The target is a DUF1922 domain-containing protein from Archaea, possibly a single domain of it: MYVVVSCQRCNNLLLGDTRHRTRACPHCGLRMVLRGRRVLAKTESSQDAVAMIQELKKRDAEES

The starting binder is a nanobody (VHH) of 118 residues: QVQLVESGGGLVQAGGSLRLSCAASRSMYGIAPIGWYRQAPGKQRELVADIYLNGRIDYADSVKGRFTIARDNAKNTAYLQMNSLKPEDTAVYYCNALEYHRGARDLWGQGTQVTVSS

Predicted starting complex, target first:
């Protein structure tokens, strides 16, 4: 299961794989627990998760 | 910031139905999940149902088969159809969403009372 989360330190969006307990933010290095946290998306498709990240970034930039 | 307004609560007999609405003040794109929590007196707030941008839905086990969540992004509204209501469903129901705008933030409505009489 893939999840989309926002990094707790730098707020960048990242992809997590819930087969692992944690994920290091690829932008700032903060290691975060993936299970039990509120997430922006859940999907069995990593392609869908990446597409959601891209669309959320686009919308966020347009609302600035 | 998006604001959430709940409606549709009320008093209903056991076995009856209610439909809750949660209206967002602007576009629901970037708001995921959006859904419902409930809190009965003396208990902790619990998840009832969430719906994500891709249509994935999570339900609490206690409501599966009785409650249905939907989102209508064109109307900026999420719905919770509650069928076969039980007295145990009595609670204040809160709309909740996770909004991404330079970070993730929880958004909460003010709540709507649902009372199911036996």
């Amino acid at each position: 299961m893939y999840v989309v989360v926002s990094c707790q330190r730098c707020n960048n969006l990242l992809l997590g794989d819930t087969r692992h307990r944690t994920r290091a933010c690829p932008h700032c290095g903060l290691r975060m627990v993936l299970r039990g946290r509120r997430v922006l998306a859940k999907t069995e498709s990593s392609q869908d998760a990446v597409a959601m990240i891209q669309e959320l970034k686009k919308r966020d930039a347009e609302e600035s | 910031q998006v604001q959430l307004v709940e409606s549709g609560g009320g008093l209903v007999q056991a076995g009856g139905s209610l439909r809750l609405s949660c209206a967002a003040s602007r576009s629901m794109y970037g708001i995921a999940p959006i859904g419902w929590y409930r809190q009965a007196p003396g208990k902790q707030r619990e998840l009832v149902a969430d719906i994500y941008l891709n249509g994935r839905i999570d339900y609490a086990d206690s409501v599966k088969g009785r409650f249905t969540i939907a989102r209508d992004n064109a109307k900026n509204t999420a719905y919770l159809q509650m069928n076969s209501l039980k007295p145990e469903d009595t609670a204040v129901y809160y709309c909740n969403a996770l909004e991404y705008h330079r970070g993730a933030r929880d958004l909460w409505g003010q709540g709507t009372q649902v009372t199911v009489s036996s």

Numbering runs sequentially along each chain and follows no antibody scheme. The structures are computed rather than measured, as is every verdict on whether binding rises, falls or holds.

In the starting model, the binder's CDR2 lies along the target's V39 to K42, mostly a strand. Binder Y37, D50, N96 and D106 make polar contacts with target R38. CDR3 reaches from there to target S6, N11 and L13 and the helix carrying L56 and D60, which CDR1 also meets. Each candidate makes one swap in the template, the best design so far.

Binder R56, in CDR2, rests against target M1 and K42. Would a candidate with R to Y at position 56 be preferred over the template?

Result: No; neither is predicted to bind better. Tyrosine keeps both contacts, so arginine's charge seems unnecessary here.

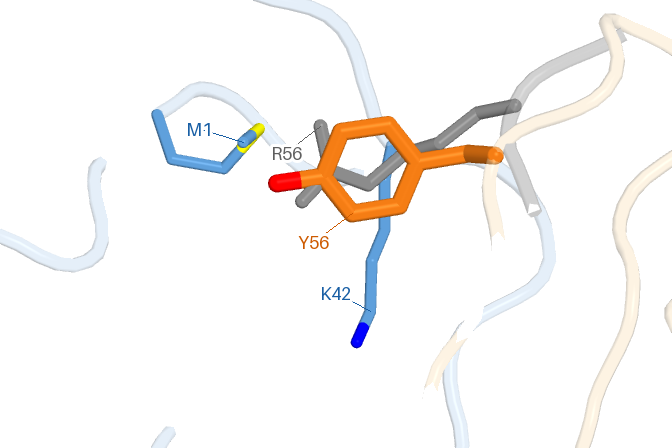
R to Y at position 56 near target M1 and K42, with the old side chain gray, the new one orange and target residues blue. In every panel, a dashed line is a polar contact in that particular model; a bond that most other predictions lack is treated as absent in the text.

Binder H101, in CDR3, hydrogen-bonds to target D60 and touches E63. Is weaker binding predicted for H to R at position 101?

Result: No, comparable binding is predicted. Arginine forms a salt bridge with target E63 but gives up the bond to D60, which may be an even trade.

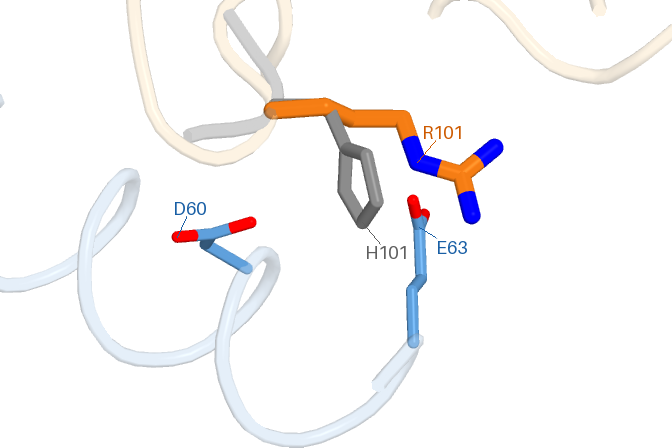
H to R at position 101, with target D60 and E63.

Binder Y52, in CDR2, lies across target V39, L40, A41 and K42. What is the expected effect of Y to L at position 52?

Result: It is expected to diminish binding. Leucine no longer reaches target V39, and binder D50 loses its salt bridge to target R38. A broad, flat ring probably covers this stretch better than a short, branched chain.

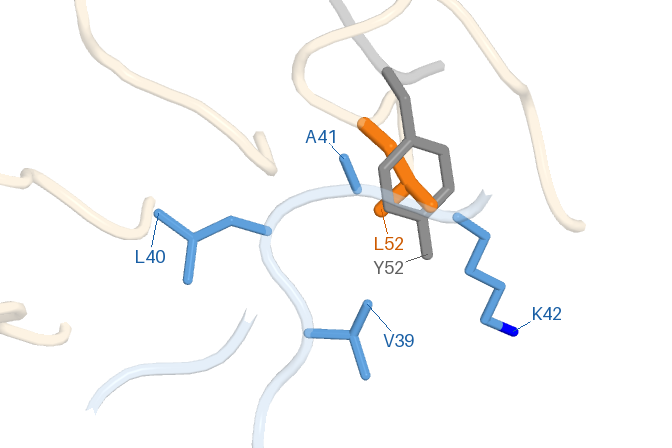
Y to L at position 52, with target V39, L40, A41 and K42.

Binder I31, in CDR1, only grazes target R59. Is I to M at position 31 predicted to make a poorer binder?

Result: No, the prediction is an equivalent binder. Methionine finds no lasting contact, so neither side chain seems to contribute much.

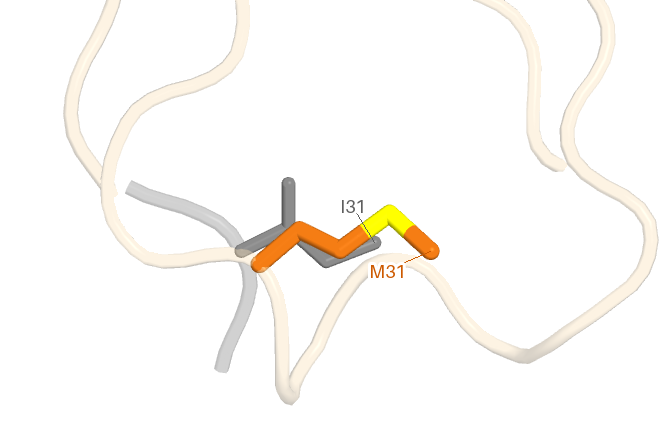
I to M at position 31, with no target residue close enough to draw.

Binder N96, in CDR3, hydrogen-bonds to target R38. Would N to E at position 96 be preferred over the template?

Result: No; the two are predicted to bind about equally. Glutamate makes a salt bridge with target R38 while binder D106 loses its own, so one acidic partner may simply replace another.

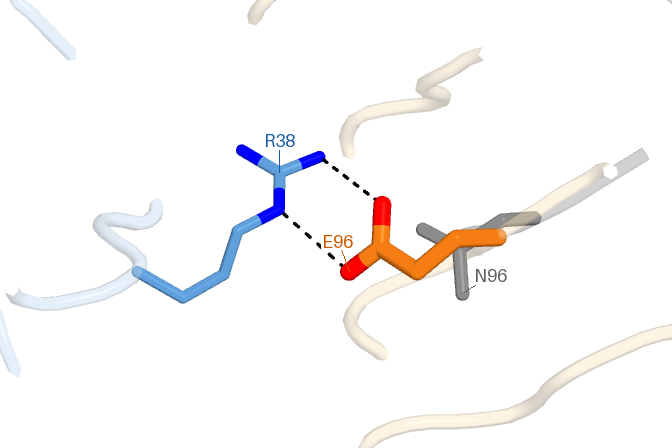
N to E at position 96, with target R38.

Binder Y100, in CDR3, nestles among target S6, L13, L40, L56 and D60 and hydrogen-bonds to the backbone of N11. Is weaker binding expected from Y to T at position 100?

Result: Yes, weaker binding is predicted. Threonine touches only target L40. It has a hydroxyl too, but is probably too short to fill the space or reach N11.

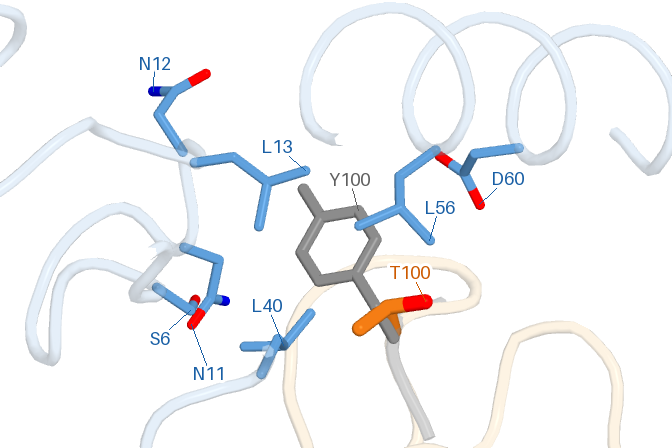
Y to T at position 100, with target S6, N11, L13, L40, L56 and D60.

The template still has Y100, spanning the target's strands and helix. What should one expect from Y to M at position 100?

Result: Binding is expected to diminish. Methionine reaches target L40, L56 and D60 but misses S6, L13 and the bond to N11. Length and hydrophobicity apparently cannot replace a ring with a polar tip.

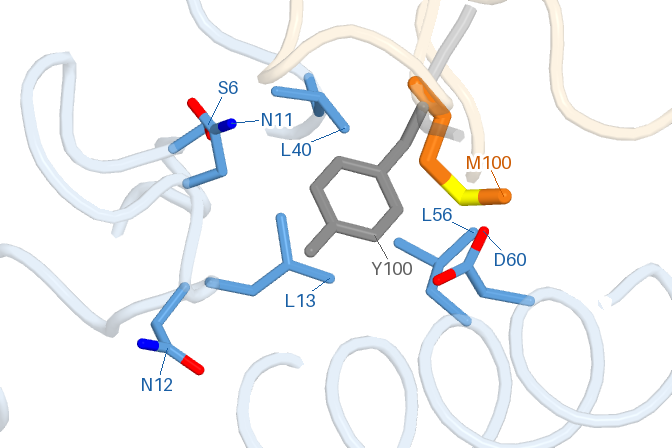
Y to M at position 100, with target S6, N11, L13, L40, L56 and D60.

Binder P33, in CDR1, sits against target L40. Is P to V at position 33 predicted to make a poorer binder?

Result: No, it is predicted to be a better binder, and it becomes the template. Valine itself only brushes target R38 and V39. Elsewhere, binder Y29 gains a hydrogen bond to target E62 and binder L53 meets target M52, although binder D50 loses its salt bridge. Removing proline's backbone constraint may let the loops settle differently.

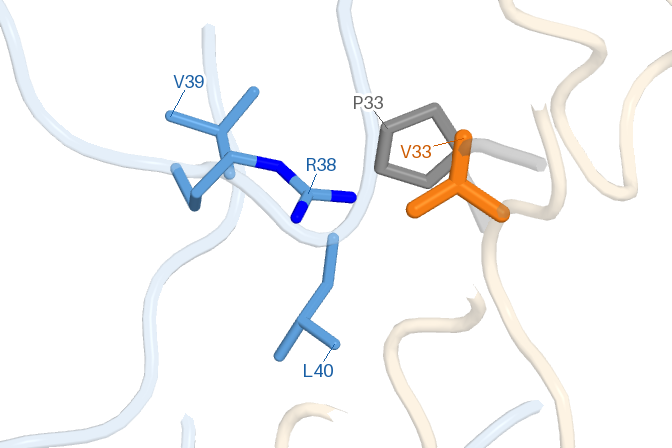
P to V at position 33, with target R38, V39 and L40.

In this template, binder Y100 still touches target S6, L13, L40, L56 and D60 and bonds to N11. Would Y to S at position 100 be preferred?

Result: No, the template is predicted to bind better. Serine keeps only target L40, and the backbone of binder R102 loses its bonds to target N11 and D60. Tyrosine may help position the loop as well as fill space.

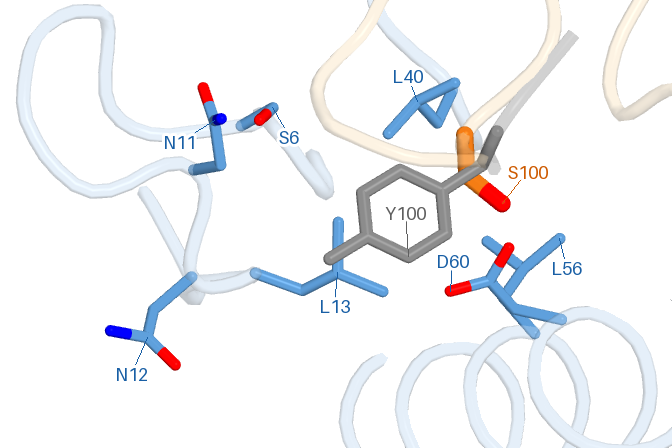
Y to S at position 100, with target S6, N11, L13, L40, L56 and D60.

Binder Y29, in CDR1, lies against target R59 and E62, bonding to R59 through its backbone and also to E62. Is weaker binding predicted for Y to R at position 29?

Result: No, comparable binding is expected. Arginine loses target E62 and brings a like charge near R59, but the backbone bond survives. This side chain seems to matter little.

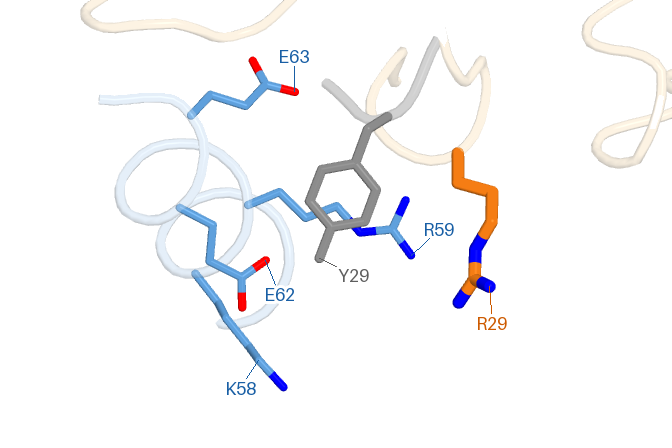
Y to R at position 29, with target R59, E62 and E63.

Binder G103, in CDR3, makes only glancing contact with target S6 and N11. What is the expected effect of G to Y at position 103?

Result: Essentially none is expected. The ring settles against target N11, but binder R102 loses its backbone bond to that residue, perhaps cancelling the gain.

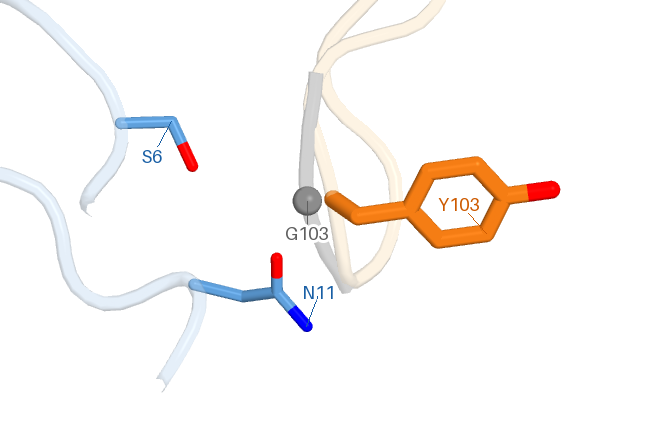
G to Y at position 103, with target S6 and N11.

Binder Y29 still touches and hydrogen-bonds to target R59 and E62. Is Y to F at position 29 predicted to make a poorer binder?

Result: No, it is modelled as equivalent. Phenylalanine keeps the backbone bond and lies against target R59, E62 and E63. The hydroxyl's bond to E62 looks dispensable, so it is unlikely to explain the earlier gain from valine by itself.

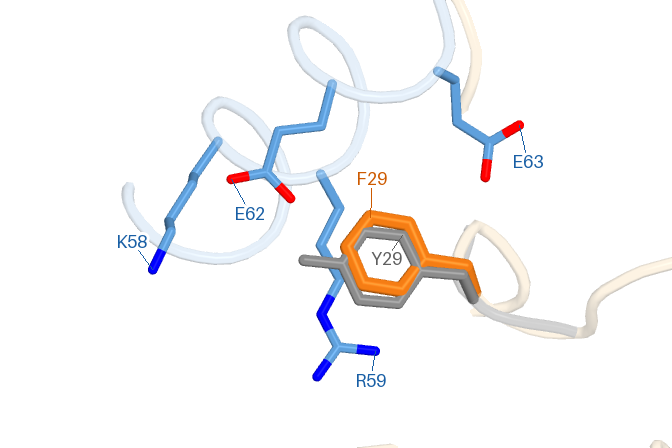
Y to F at position 29, with target R59, E62 and E63.

Binder N96 retains its hydrogen bond to target R38. Would N to Y at position 96 be preferred over the template?

Result: No; neither is predicted to bind better. Tyrosine has no stable target contact. Binder A104 now meets target R38, and contacts with the helix shift from binder Y29 to binder L53 and N73. The asparagine's bond appears replaceable.

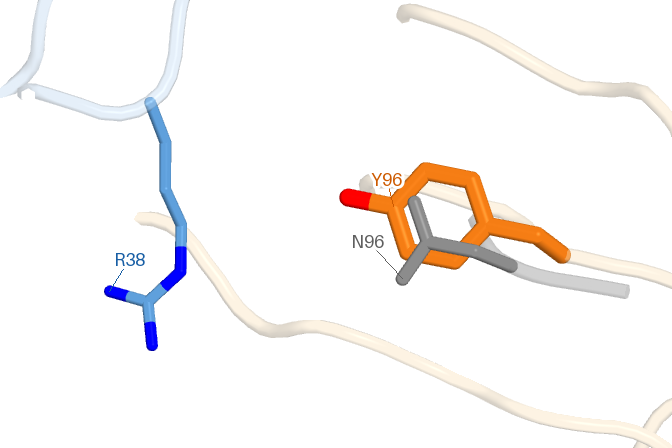
N to Y at position 96, with target R38.

Binder G30, in CDR1, scarcely reaches target E63. Is weaker binding expected from G to N at position 30?

Result: No; better binding is predicted, and this candidate becomes the template. Asparagine rests against target E63. A small polar side chain plausibly suits this charged surface, and replacing glycine may also steady the loop.

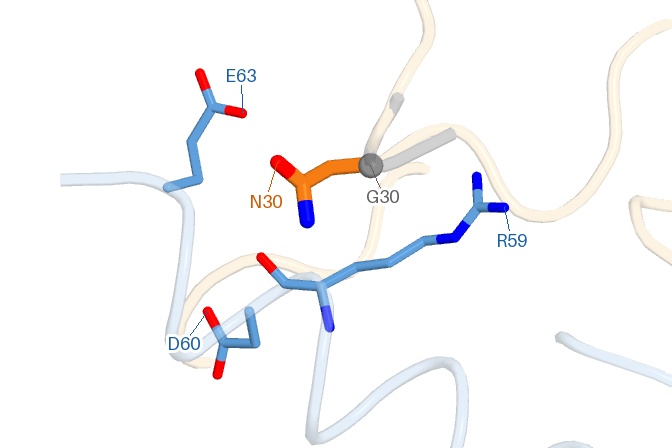
G to N at position 30, with target R59, D60 and E63.

Binder R56 now touches only target K42. What is the expected effect of R to Y at position 56 in this template?

Result: It is expected to make no real difference. Tyrosine touches target M1 as well as K42, and binder N54 bonds to the backbone of target K42. These added contacts bring no evident benefit.

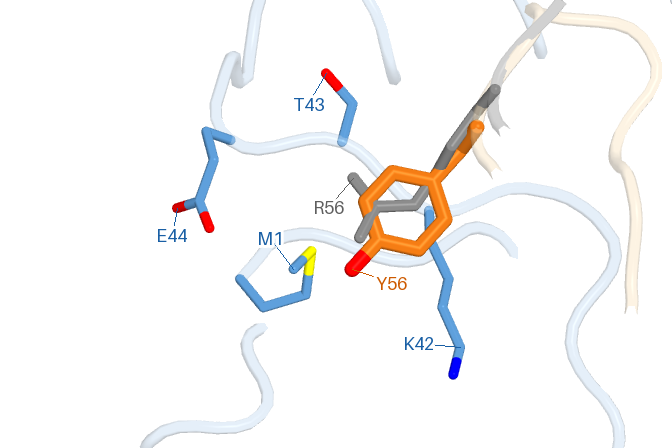
R to Y at position 56, with target M1, K42, T43 and E44.

Binder Y29 holds target R59 and E62 as before, now with N30 as its neighbor. Is Y to R at position 29 expected to make a poorer binder here?

Result: No, an equivalent one is predicted. Arginine keeps the backbone bond and this time forms a salt bridge with target E62, though repulsion from target R59 may offset it.

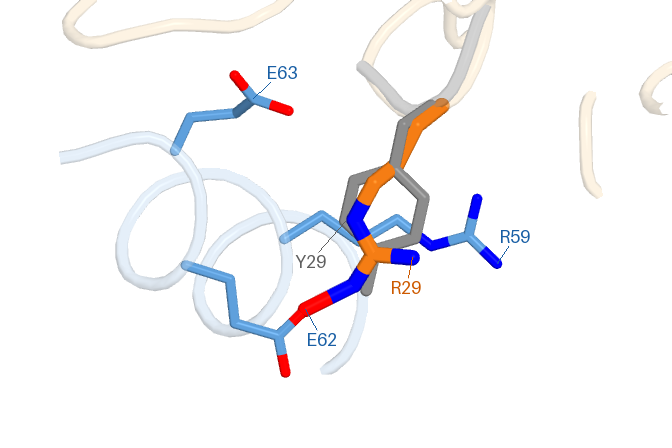
Y to R at position 29, with target R59, E62 and E63.

Binder R102, in CDR3, bonds through its backbone to target N11 and D60. Would R to T at position 102 be preferred over the template?

Result: No; predicted binding is about the same. Threonine keeps the bond to target D60 and loses the one to N11. Since the position works through its backbone, the long charged side chain is probably optional.

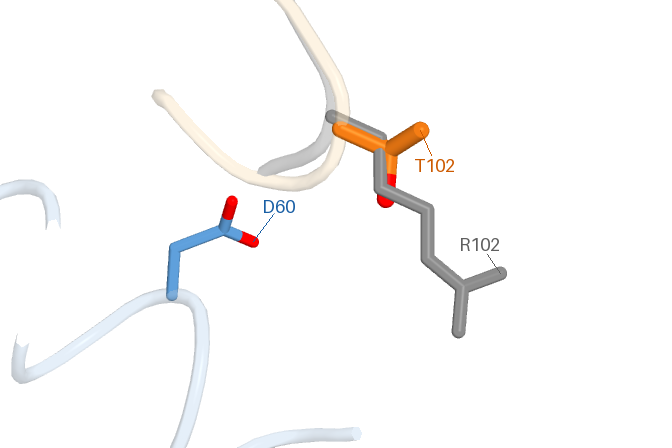
R to T at position 102, with target D60.

Binder H101 still hydrogen-bonds to target D60 and touches E63. Is weaker binding predicted for H to K at position 101?

Result: No; better binding is expected, and the swap joins the template. Lysine lies against target D60 and bonds to the backbones of D60 and E62, while binder N30 loses touch with target E63. Arginine brought no gain in an earlier template, so charge alone seems insufficient. Lysine's compact amino group may better fit the backbone carbonyls at the end of the helix.

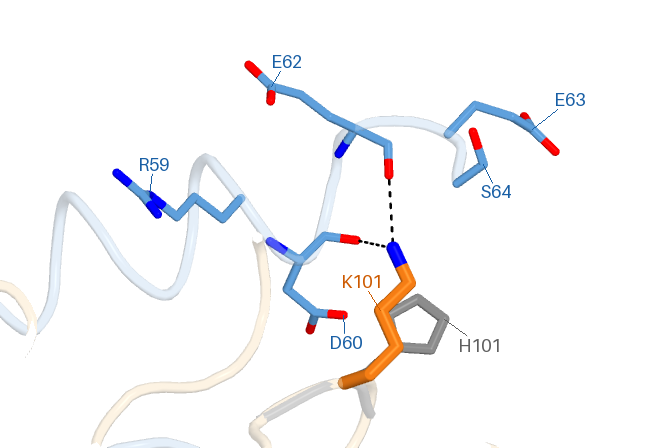
H to K at position 101, with target D60, E62 and E63.

Binder L53, in CDR2, touches target M52 and R59. What is the expected effect of L to Y at position 53?

Result: Binding is expected to stay about level. Tyrosine lies along target E55, L56 and R59 but leaves M52, apparently exchanging one patch of helix for another.

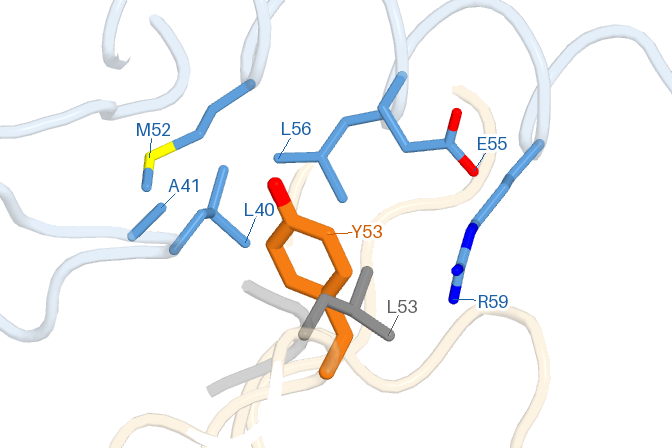
L to Y at position 53, with target M52, E55, L56 and R59.

The best design carries P to V at position 33, G to N at position 30 and H to K at position 101. It is predicted to bind far better than the start, and its interface is modelled with confidence.

Its sequence is: QVQLVESGGGLVQAGGSLRLSCAASRSMYNIAVIGWYRQAPGKQRELVADIYLNGRIDYADSVKGRFTIARDNAKNTAYLQMNSLKPEDTAVYYCNALEYKRGARDLWGQGTQVTVSS

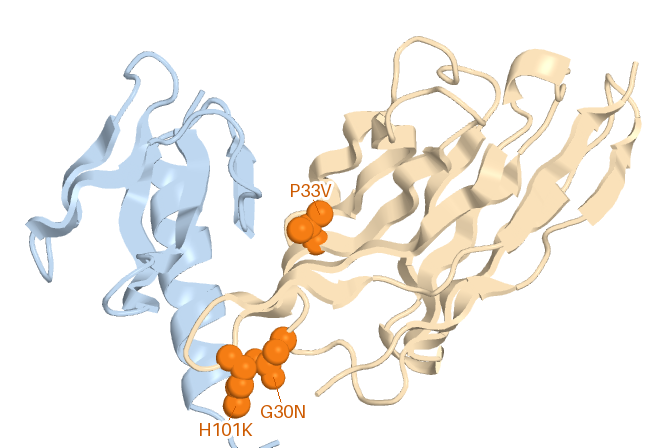
The final complex, with the target pale blue, the binder pale orange and the side chains that differ from the start as orange spheres.

The predictions favor tyrosine at binder position 100, filling the space among target S6, L13, L40 and D60 and bonding to the backbone of N11. They also favor tyrosine at 52, covering target V39 to K42. Binder L98 against target R38 to L40, and binder D58 paired with target K42, persist from the start but were never swapped.

Around the end of the target's helix, the predictions favor lysine at binder position 101 and asparagine at 30, both of which bond to the target's backbone in the final model. At 33 they favor valine over proline, probably for the shape of the loop. Binder positions 29, 31, 53, 56, 96, 102 and 103 tolerate the swaps tried, and new salt bridges there bring no predicted gain. What the predictions advise against is giving up the aromatic rings, whether for threonine, serine or methionine at 100 or for leucine at 52.